Our starting design is an antibody Fv, and it sits across helices and neighbouring loops on a RidA family protein from Actinomycetes.

Target: MRGYVAAMAKPYSDALVAPGPLLFLSGQFPVSSDGEVPGDVAGQTRQVFTNMERLLAGHGADLGDLVKITYYLRHITDLDEFRSALSDCLPRGHRPAGTLVEVSGLVDPRYLVQVEGIASLGER

Starting design: VH: QVQLVQSGAEVKKPGASVKVSCKASGYLTIRSIIHWVRQAPGQGLEWMGYINMGLGRTKYNEKFKGKATMTSDTSASTAYMELSSLRSDDTAVYYCARGSEEDAAIFYYWGQGTTVTVSS VL: DIVMTQSPSTLSASVGDRVTITCKASQSIGSFVAWYQQKPGKAPKLLISDASTLESGVPSRFSGSGSGTEFTLTISSLQPDDFATYFCQQYLRLPLTFGQGTKLEIK

Predicted structure:
């Protein structure tokens, strides 16, 4: 049977239709309010999503309102560790449109991940 | 500058409903969010939810879903919160509160509070 | 939900005393804590945001500190006007939650 390929469900949708207005989030860095940066990509992923949640809450939104997320990884070899941490960060069953890329650098050499997103504030 | 003025105290019987109003002075924008906070007698503060005035978008604390309904009239710069199927433990002071343009989740501005008393 | 636990529930003190109120979060919330003062029959008043940022018009005897899970509000020299109930609030994520309050009373 070919069940092992089908068991790798994607954490994103191929396309979404979302009503406006839209909230555009600048790229979030893996730095805490105290200036600390976790030492590994899993910790940095959790920190980025904490920062994103805080930013969303300040605009009357939460992670469930995200319709598009773009992930920037410094090292693609971190992909499995990143995906494991990501699965704990996103709301269960929420699958925004997504893009993940490796980049040749981020603005601080300590950063292993940066995330930007778009939220929909429209009525459902 | 920003003022939030709430409707007067209400005395209700169990099973009734009540609608509290919160009139905001000053200009409202698409980002204007009004929170509702409950304080039962001798108790702490409890966030109930909010409404985005311009969009009509609401977020509720799960505890109050089905109990509270938040609406707005943007032309009157007024937010409303209706409590249904009142019980004696709904007796409390109900506040509206507002954040800033930069951060809606910190309560810089508060209404004076509306006391709702539910007694037979 | 993030639970905010304040201690003590009641604090008796004299004018001139230094007092400290503690708030503990059930999970790390960075610095996303606000502190409010509430006098009887009045709405709460924002004192501190971002754990340590003193709001405009708040006397400098008030200060806040902490990050992660433990936060403090300190009044360096208690004044008669400071006898009130104090609340911490987390604003990292919804639902927004408050500590249960600390009543500061005259000894």
């Amino acid at each position: 049977m070919r069940g092992y390929v089908a068991a790798m469900a994607k954490p994103y949708s191929d396309a979404l239709v979302a009503p406006g207005p839209l909230l555009f989030l600048s790229g979030q860095f893996p730095v805490s309010s105290d200036g600390e940066v976790p030492g590994d990509v899993a910790g940095q992923t959790r920190q980025v999503f904490t920062n994103m949640e805080r930013l969303l809450a300040g605009h009357g939104a939460d992670l469930g309102d995200l319709v598009k997320i773009t992930y920037y990884l410094r090292h693609i070899t971190d992909l499995d560790e990143f995906r494991s941490a990501l699965s704990d960060c996103l709301p269960r069953g929420h699958r925004p449109a997504g893009t993940l890329v490796e980049v040749s650098g981020l603005v601080d050499p300590r950063y292993l991940v940066q995330v930007e997103g778009i939220a929909s504030l429209g009525e459902r | 500058q920003v003022q939030l003025v709430q409707s007067g105290a209400e005395v209700k019987k169990p099973g009734a409903s009540v609608k509290v109003s919160c009139k905001a002075s000053g200009y409202l924008t698409i980002r204007s969010i009004i929170h509702w906070v409950r304080q039962a007698p001798g108790q702490g503060l409890e966030w109930m939810g909010y409404i985005n005035m311009g969009l009509g978008r609401t977020k509720y604390n799960e505890k109050f879903k089905g109990k509270a309904t938040m609406t707005s009239d943007t032309s009157a710069s007024t937010a409303y919160m209706e409590l249904s199927s009142l019980r004696s433990d709904d007796t409390a002071v109900y506040y509206c509160a507002r954040g800033s343009e930069e951060d809606a989740a910190i309560f810089y501005y508060w209404g004076q509070g509306t006391t709702v008393t539910v007694s037979s | 939900d993030i639970v905010m636990t304040q201690s003590p529930s009641t604090l008796s003190a004299s004018v001139g005393d230094r007092v400290t109120i503690t708030c503990k979060a059930s999970q790390s919330i960075g610095s996303f804590v606000a502190w409010y003062q509430q006098k009887p029959g009045k709405a709460p008043k924002l004192l501190i945001s971002d754990a340590s940022t003193l709001e405009s018009g708040v006397p400098s005897r008030f200060s806040g500190s902490g990050s992660g899970t433990e936060f403090t509000l300190t009044i360096s020299s208690l004044q008669p006007d400071d006898f009130a109930t104090y609340f911490c609030q987390q604003y990292l994520r919804l639902p927004l939650t408050f500590g249960q309050g600390t009543k500061l009373e005259i000894k």

Every structure and outcome here is a prediction, with no laboratory measurement behind it. Binder residues are marked heavy or light, and numbering runs sequentially along each chain, not by an antibody scheme.

The heavy chain covers the target around H59 and G60, while heavy R57 and K59 reach an acidic patch formed by target D62 and D65. The light chain meets the target loop at S33 and the helix carrying T50, E53 and R54. Both chains converge on target R54, with heavy D103 supplying a negative charge and light F32, Y91 and L92 packed around it.

## Heavy position 57

We begin with heavy R57->F, which is predicted to be damaging. This CDR-H2 arginine forms a salt bridge with target D65, hydrogen-bonds to the backbone of G60 and rests against L121. Phenylalanine offers bulk but neither polar interaction, a likely reason for the loss. The mutant cannot be placed reliably, and the starting design remains the running best.

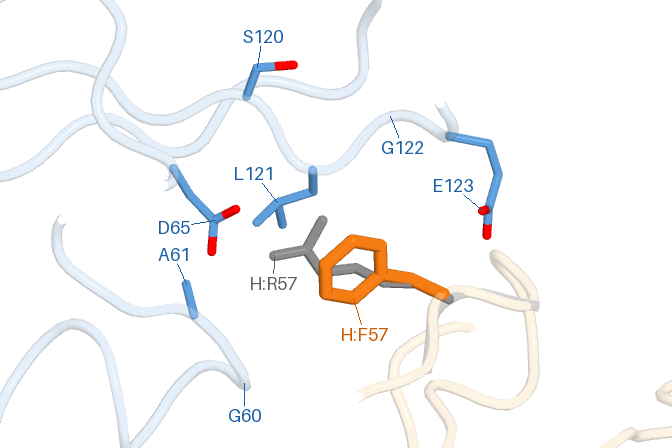
Heavy R57->F is laid onto the earlier pose near target G60, D65 and L121, with the old side chain gray, the new one orange and target residues blue. These views use one predicted model apiece and draw its polar contacts as dashes; the text follows the consensus of the predictions, so the two can differ.

## Heavy position 31

The mutation heavy R31->F, in CDR-H1, is expected to reduce affinity. The arginine lies against target H59 and hydrogen-bonds to it. A phenyl ring cannot make that bond, which may be the trouble, although we have no trustworthy pose to check. We keep the arginine.

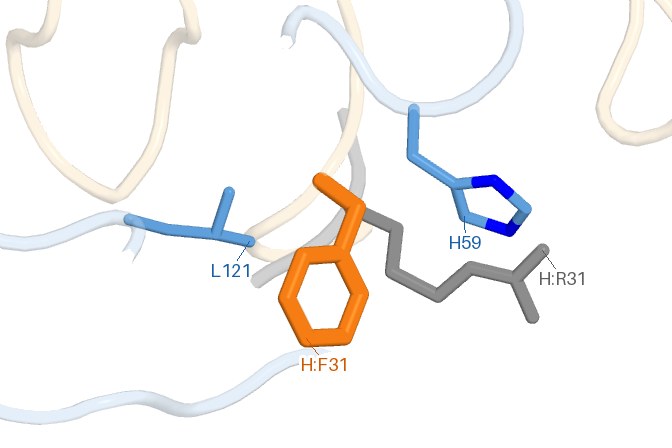
Heavy R31->F is shown with target H59 and L121.

## Heavy position 103

In CDR-H3, heavy D103->I is predicted to be damaging. The aspartate pairs with target R54, and isoleucine has no charge to offer in its place. How the mutant sits is uncertain, but losing that salt bridge is a plausible cost.

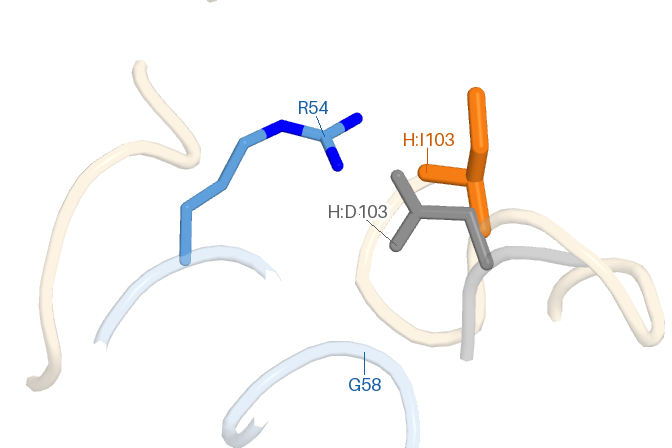
Heavy D103->I appears beside target R54 and G58.

## Light position 32

Now take light F32->W, which is expected to enhance affinity. In CDR-L1, the phenylalanine packs against target R54. Tryptophan keeps that contact and also reaches target S33, so its larger ring system probably helps by spanning helix and loop. This mutant becomes the running best.

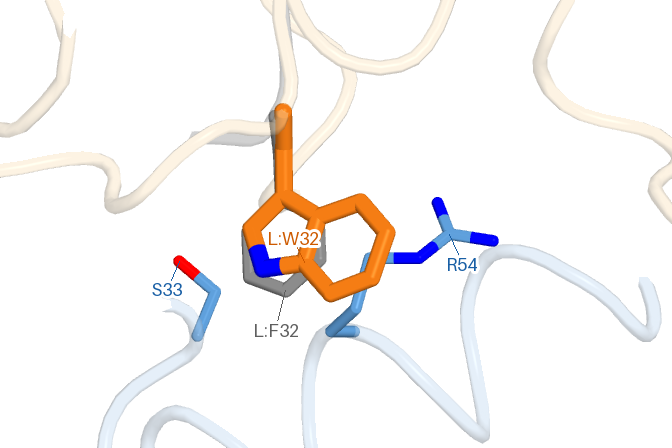
Light F32->W is shown with target S33 and R54.

## Heavy position 103 again

On that background, heavy D103->H is predicted to be severely damaging. Histidine is polar, but it cannot supply the negative charge that aspartate presents to target R54. No dependable pose emerges, so we can only infer that polarity alone is not enough. The aspartate stays.

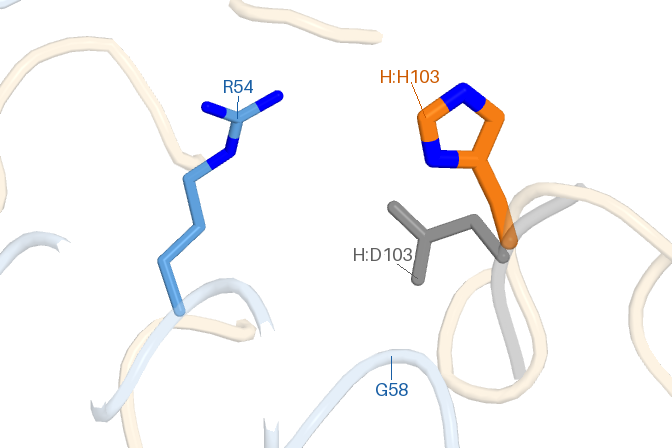
Heavy D103->H is drawn near target R54 and G58.

## Light position 91

With light Y91->D, in CDR-L3, the prediction is that the mutation is tolerated, leaving affinity about the same. The backbone hydrogen bond to target R54 survives, while the ring's packing against that arginine gives way to a salt bridge. Elsewhere, heavy I33 settles against target G60. Gains and losses seem to cancel, and the running best keeps its tyrosine.

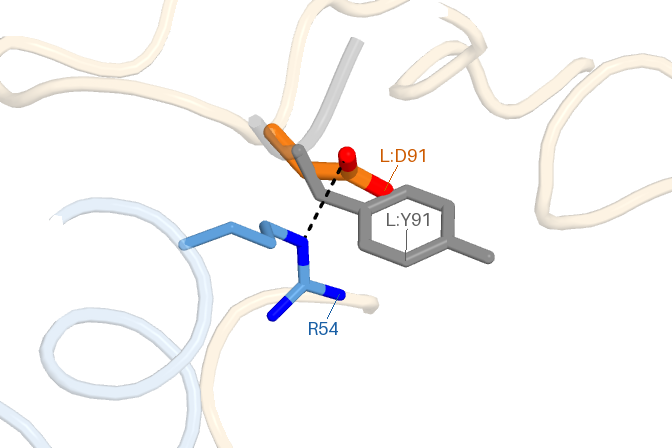
Light Y91->D appears with target R54.

## Light position 93

Further along that loop, light R93->Y is expected to reduce affinity sharply. The arginine lies along target E53 and forms a salt bridge with it. Neutral tyrosine cannot reproduce that pairing, which is the natural explanation, though the mutant's own contacts are unresolved.

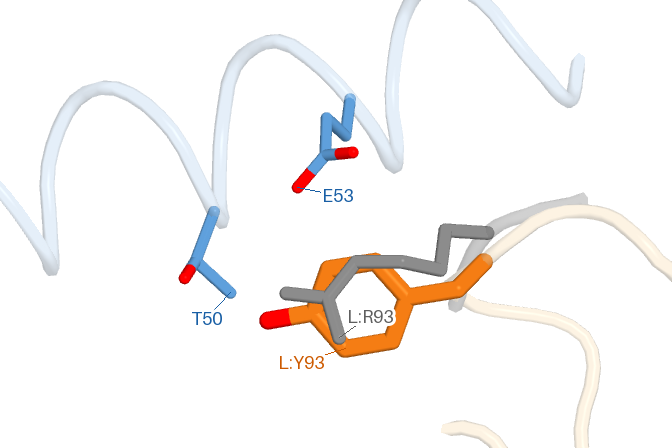
Light R93->Y is overlaid on the earlier pose beside target T50 and E53.

## Light position 30

Back in CDR-L1, light G30->E is predicted to be advantageous. Glycine, with no side chain, only grazes target S33. Glutamate packs against target S32 and hydrogen-bonds to Q47 and to both the backbone and side chain of S33. Its carboxylate appears to engage polar groups that glycine cannot reach. We carry it forward alongside light W32.

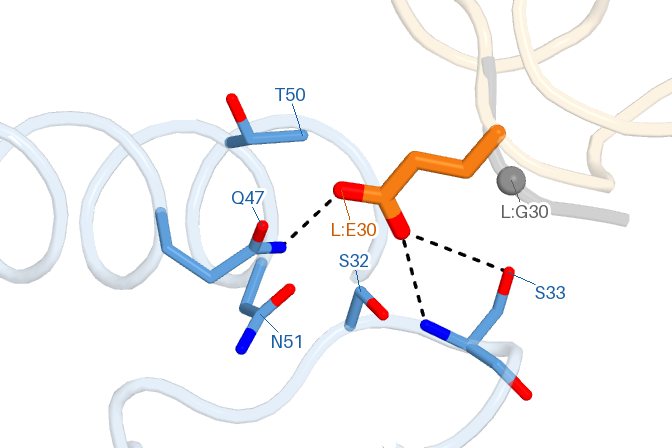
Light G30->E is shown among target S32, S33, Q47, T50 and N51.

## Heavy 56 and 104, light 93

The combination heavy G56->N/heavy A104->Q/light R93->V is expected to reduce affinity. Heavy N56 just brushes target E123, where glycine has no steady contact. Heavy Q104 keeps alanine's backbone hydrogen bond to target G58 and adds packing there. Light V93, however, loses the salt bridge to target E53 and scarcely reaches it.

Some packing is gained elsewhere, but heavy K59 loses its salt bridge to target D65, and light L92 its backbone bond to target R54. The missing charge at light 93 is a reasonable suspect, though we cannot separate the mutations. None is kept.

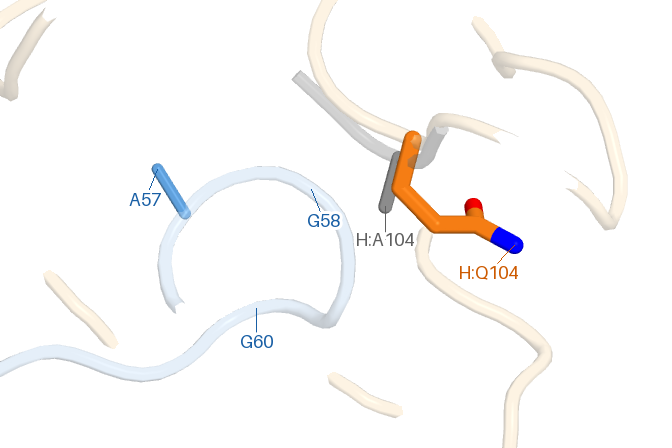
Heavy A104->Q is drawn with target A57, G58 and G60.

## Heavy 103 and 105, light 92

Together, heavy D103->S/heavy A105->V/light L92->R are predicted to be highly damaging. Heavy V105 packs against target A57, which alanine only skims. Light R92 keeps packing against target T50, adds a hydrogen bond to it and pairs with target E53.

But target R54 loses its salt bridge from heavy D103, along with the packing and backbone bond from light L92. Light R93 also stops packing against target E53. Stripping partners from R54 may outweigh the gains, though no single mutation can take the blame. The running best is unchanged.

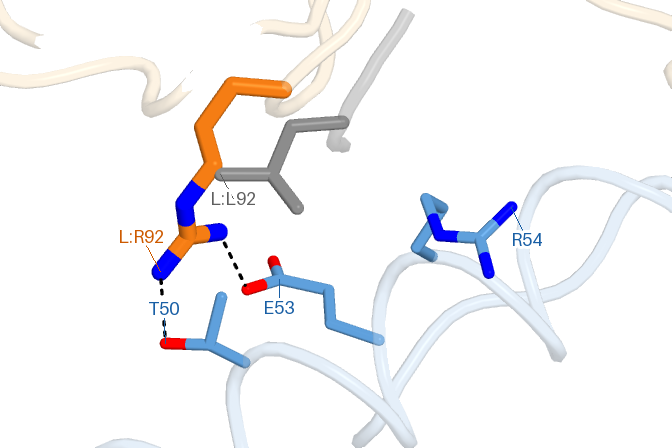
Light L92->R appears beside target T50, E53 and R54.

## Light position 92

On its own, light L92->N is expected to cut affinity steeply. Leucine packs against target T50 and R54 and makes a backbone hydrogen bond with the latter. Asparagine is similar in size but polar, suggesting that this spot prefers a hydrophobic side chain. Without a reliable pose, that remains an inference.

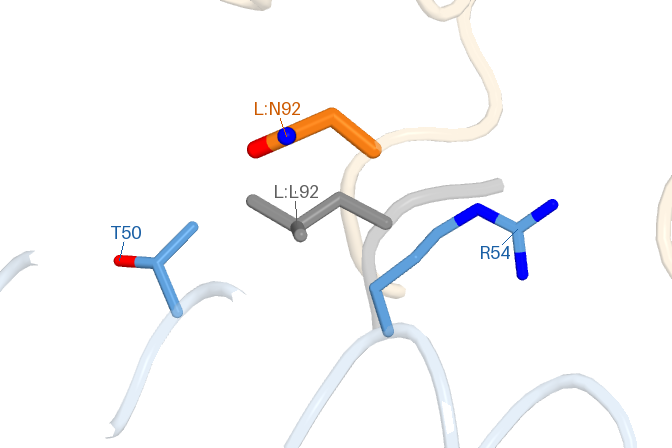
Light L92->N is shown with target T50 and R54.

## Heavy 33, light 31 and 93

The mutant heavy I33->M/light S31->I/light R93->K is predicted to be advantageous. Heavy M33 lies against target H59 and G60, which isoleucine hardly reaches. Light I31 exchanges serine's hydrogen bonds to target S33 for packing. Light K93 preserves both the packing and the salt bridge with target E53.

Elsewhere, light L94 gains contact with target A61, and heavy R57 gives up its hydrogen bond to target G60. Better packing with the charge retained may explain the gain, but the credit belongs to the set. All three mutations enter the running best.

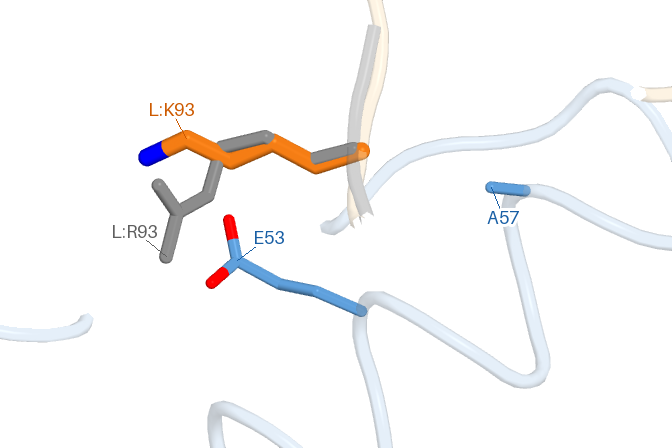
Light R93->K is drawn near target E53 and A57.

## Heavy 30 and 103, light 92

For heavy I30->M/heavy D103->P/light L92->Y, we expect a large reduction in affinity. Heavy I30 has only a glancing contact with target P21, whereas heavy D103 and light L92 both hold target R54. Proline removes the charge and constrains the backbone, and tyrosine is bulkier than leucine. Disruption around R54 seems likely, but the mutant's placement is too uncertain to tell. We set it aside.

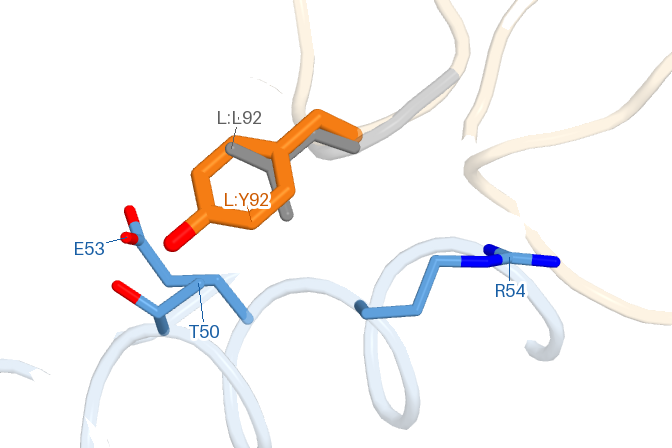
Light L92->Y is laid onto the earlier pose with target T50, E53 and R54.

## Light position 92 again

The mutation light L92->S is predicted to be damaging. Serine retains the backbone hydrogen bond with target R54 but loses leucine's packing against T50 and R54. Neighbouring light Y91 also loses its backbone bond to that arginine. As with asparagine, the result points to a need for leucine's nonpolar surface, and leucine stays.

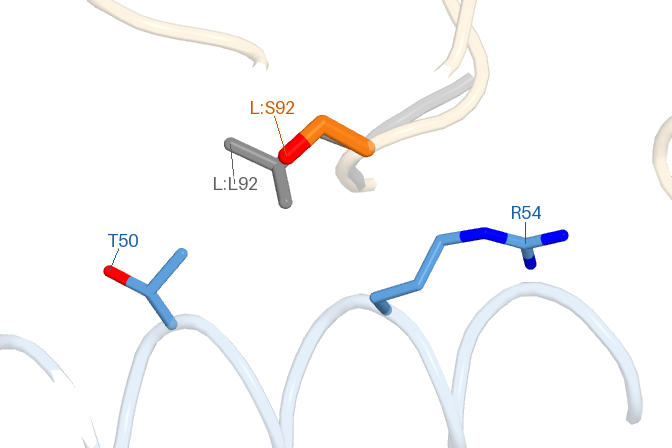
Light L92->S appears beside target T50 and R54.

## The overall best and what the target wants

The overall best carries heavy I33->M/light G30->E/light S31->I/light F32->W/light R93->K. Together these are expected to enhance affinity greatly over the start, and the interface is modelled with confidence.

Final design: VH: QVQLVQSGAEVKKPGASVKVSCKASGYLTIRSMIHWVRQAPGQGLEWMGYINMGLGRTKYNEKFKGKATMTSDTSASTAYMELSSLRSDDTAVYYCARGSEEDAAIFYYWGQGTTVTVSS VL: DIVMTQSPSTLSASVGDRVTITCKASQSIEIWVAWYQQKPGKAPKLLISDASTLESGVPSRFSGSGSGTEFTLTISSLQPDDFATYFCQQYLKLPLTFGQGTKLEIK

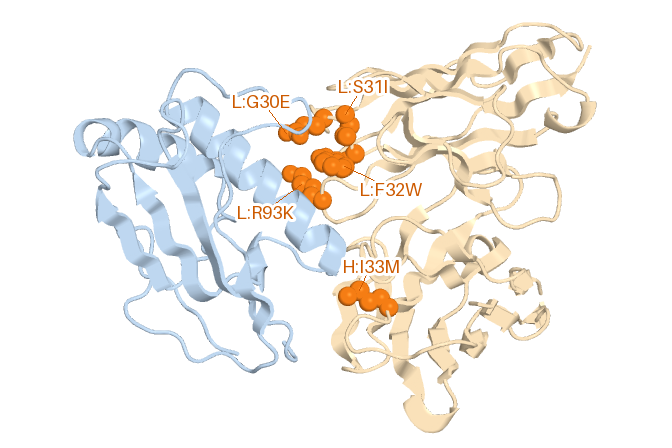
The whole final complex shows the target in pale blue and the binder in pale orange, with side chains that differ from the start as orange spheres.

So what do the predictions favor? First, surround target R54 with an acid at heavy 103, a large aromatic at light 32 and leucine at light 92. Light 91 is more forgiving, accepting tyrosine or aspartate. Second, answer the target's acids with positive side chains: arginine or lysine at light 93 for E53, and heavy R57 and K59 for the D62 and D65 patch.

Third, reach the target's S33 loop and Q47 with glutamate at light 30. Methionine at heavy 33 and isoleucine at light 31 add packing, though they are favored only as part of a set.

The predictions argue against phenylalanine in place of arginine at heavy 31 or 57, small polar residues at light 92, and removing the charge at heavy 103 or light 93, even when new contacts appear elsewhere.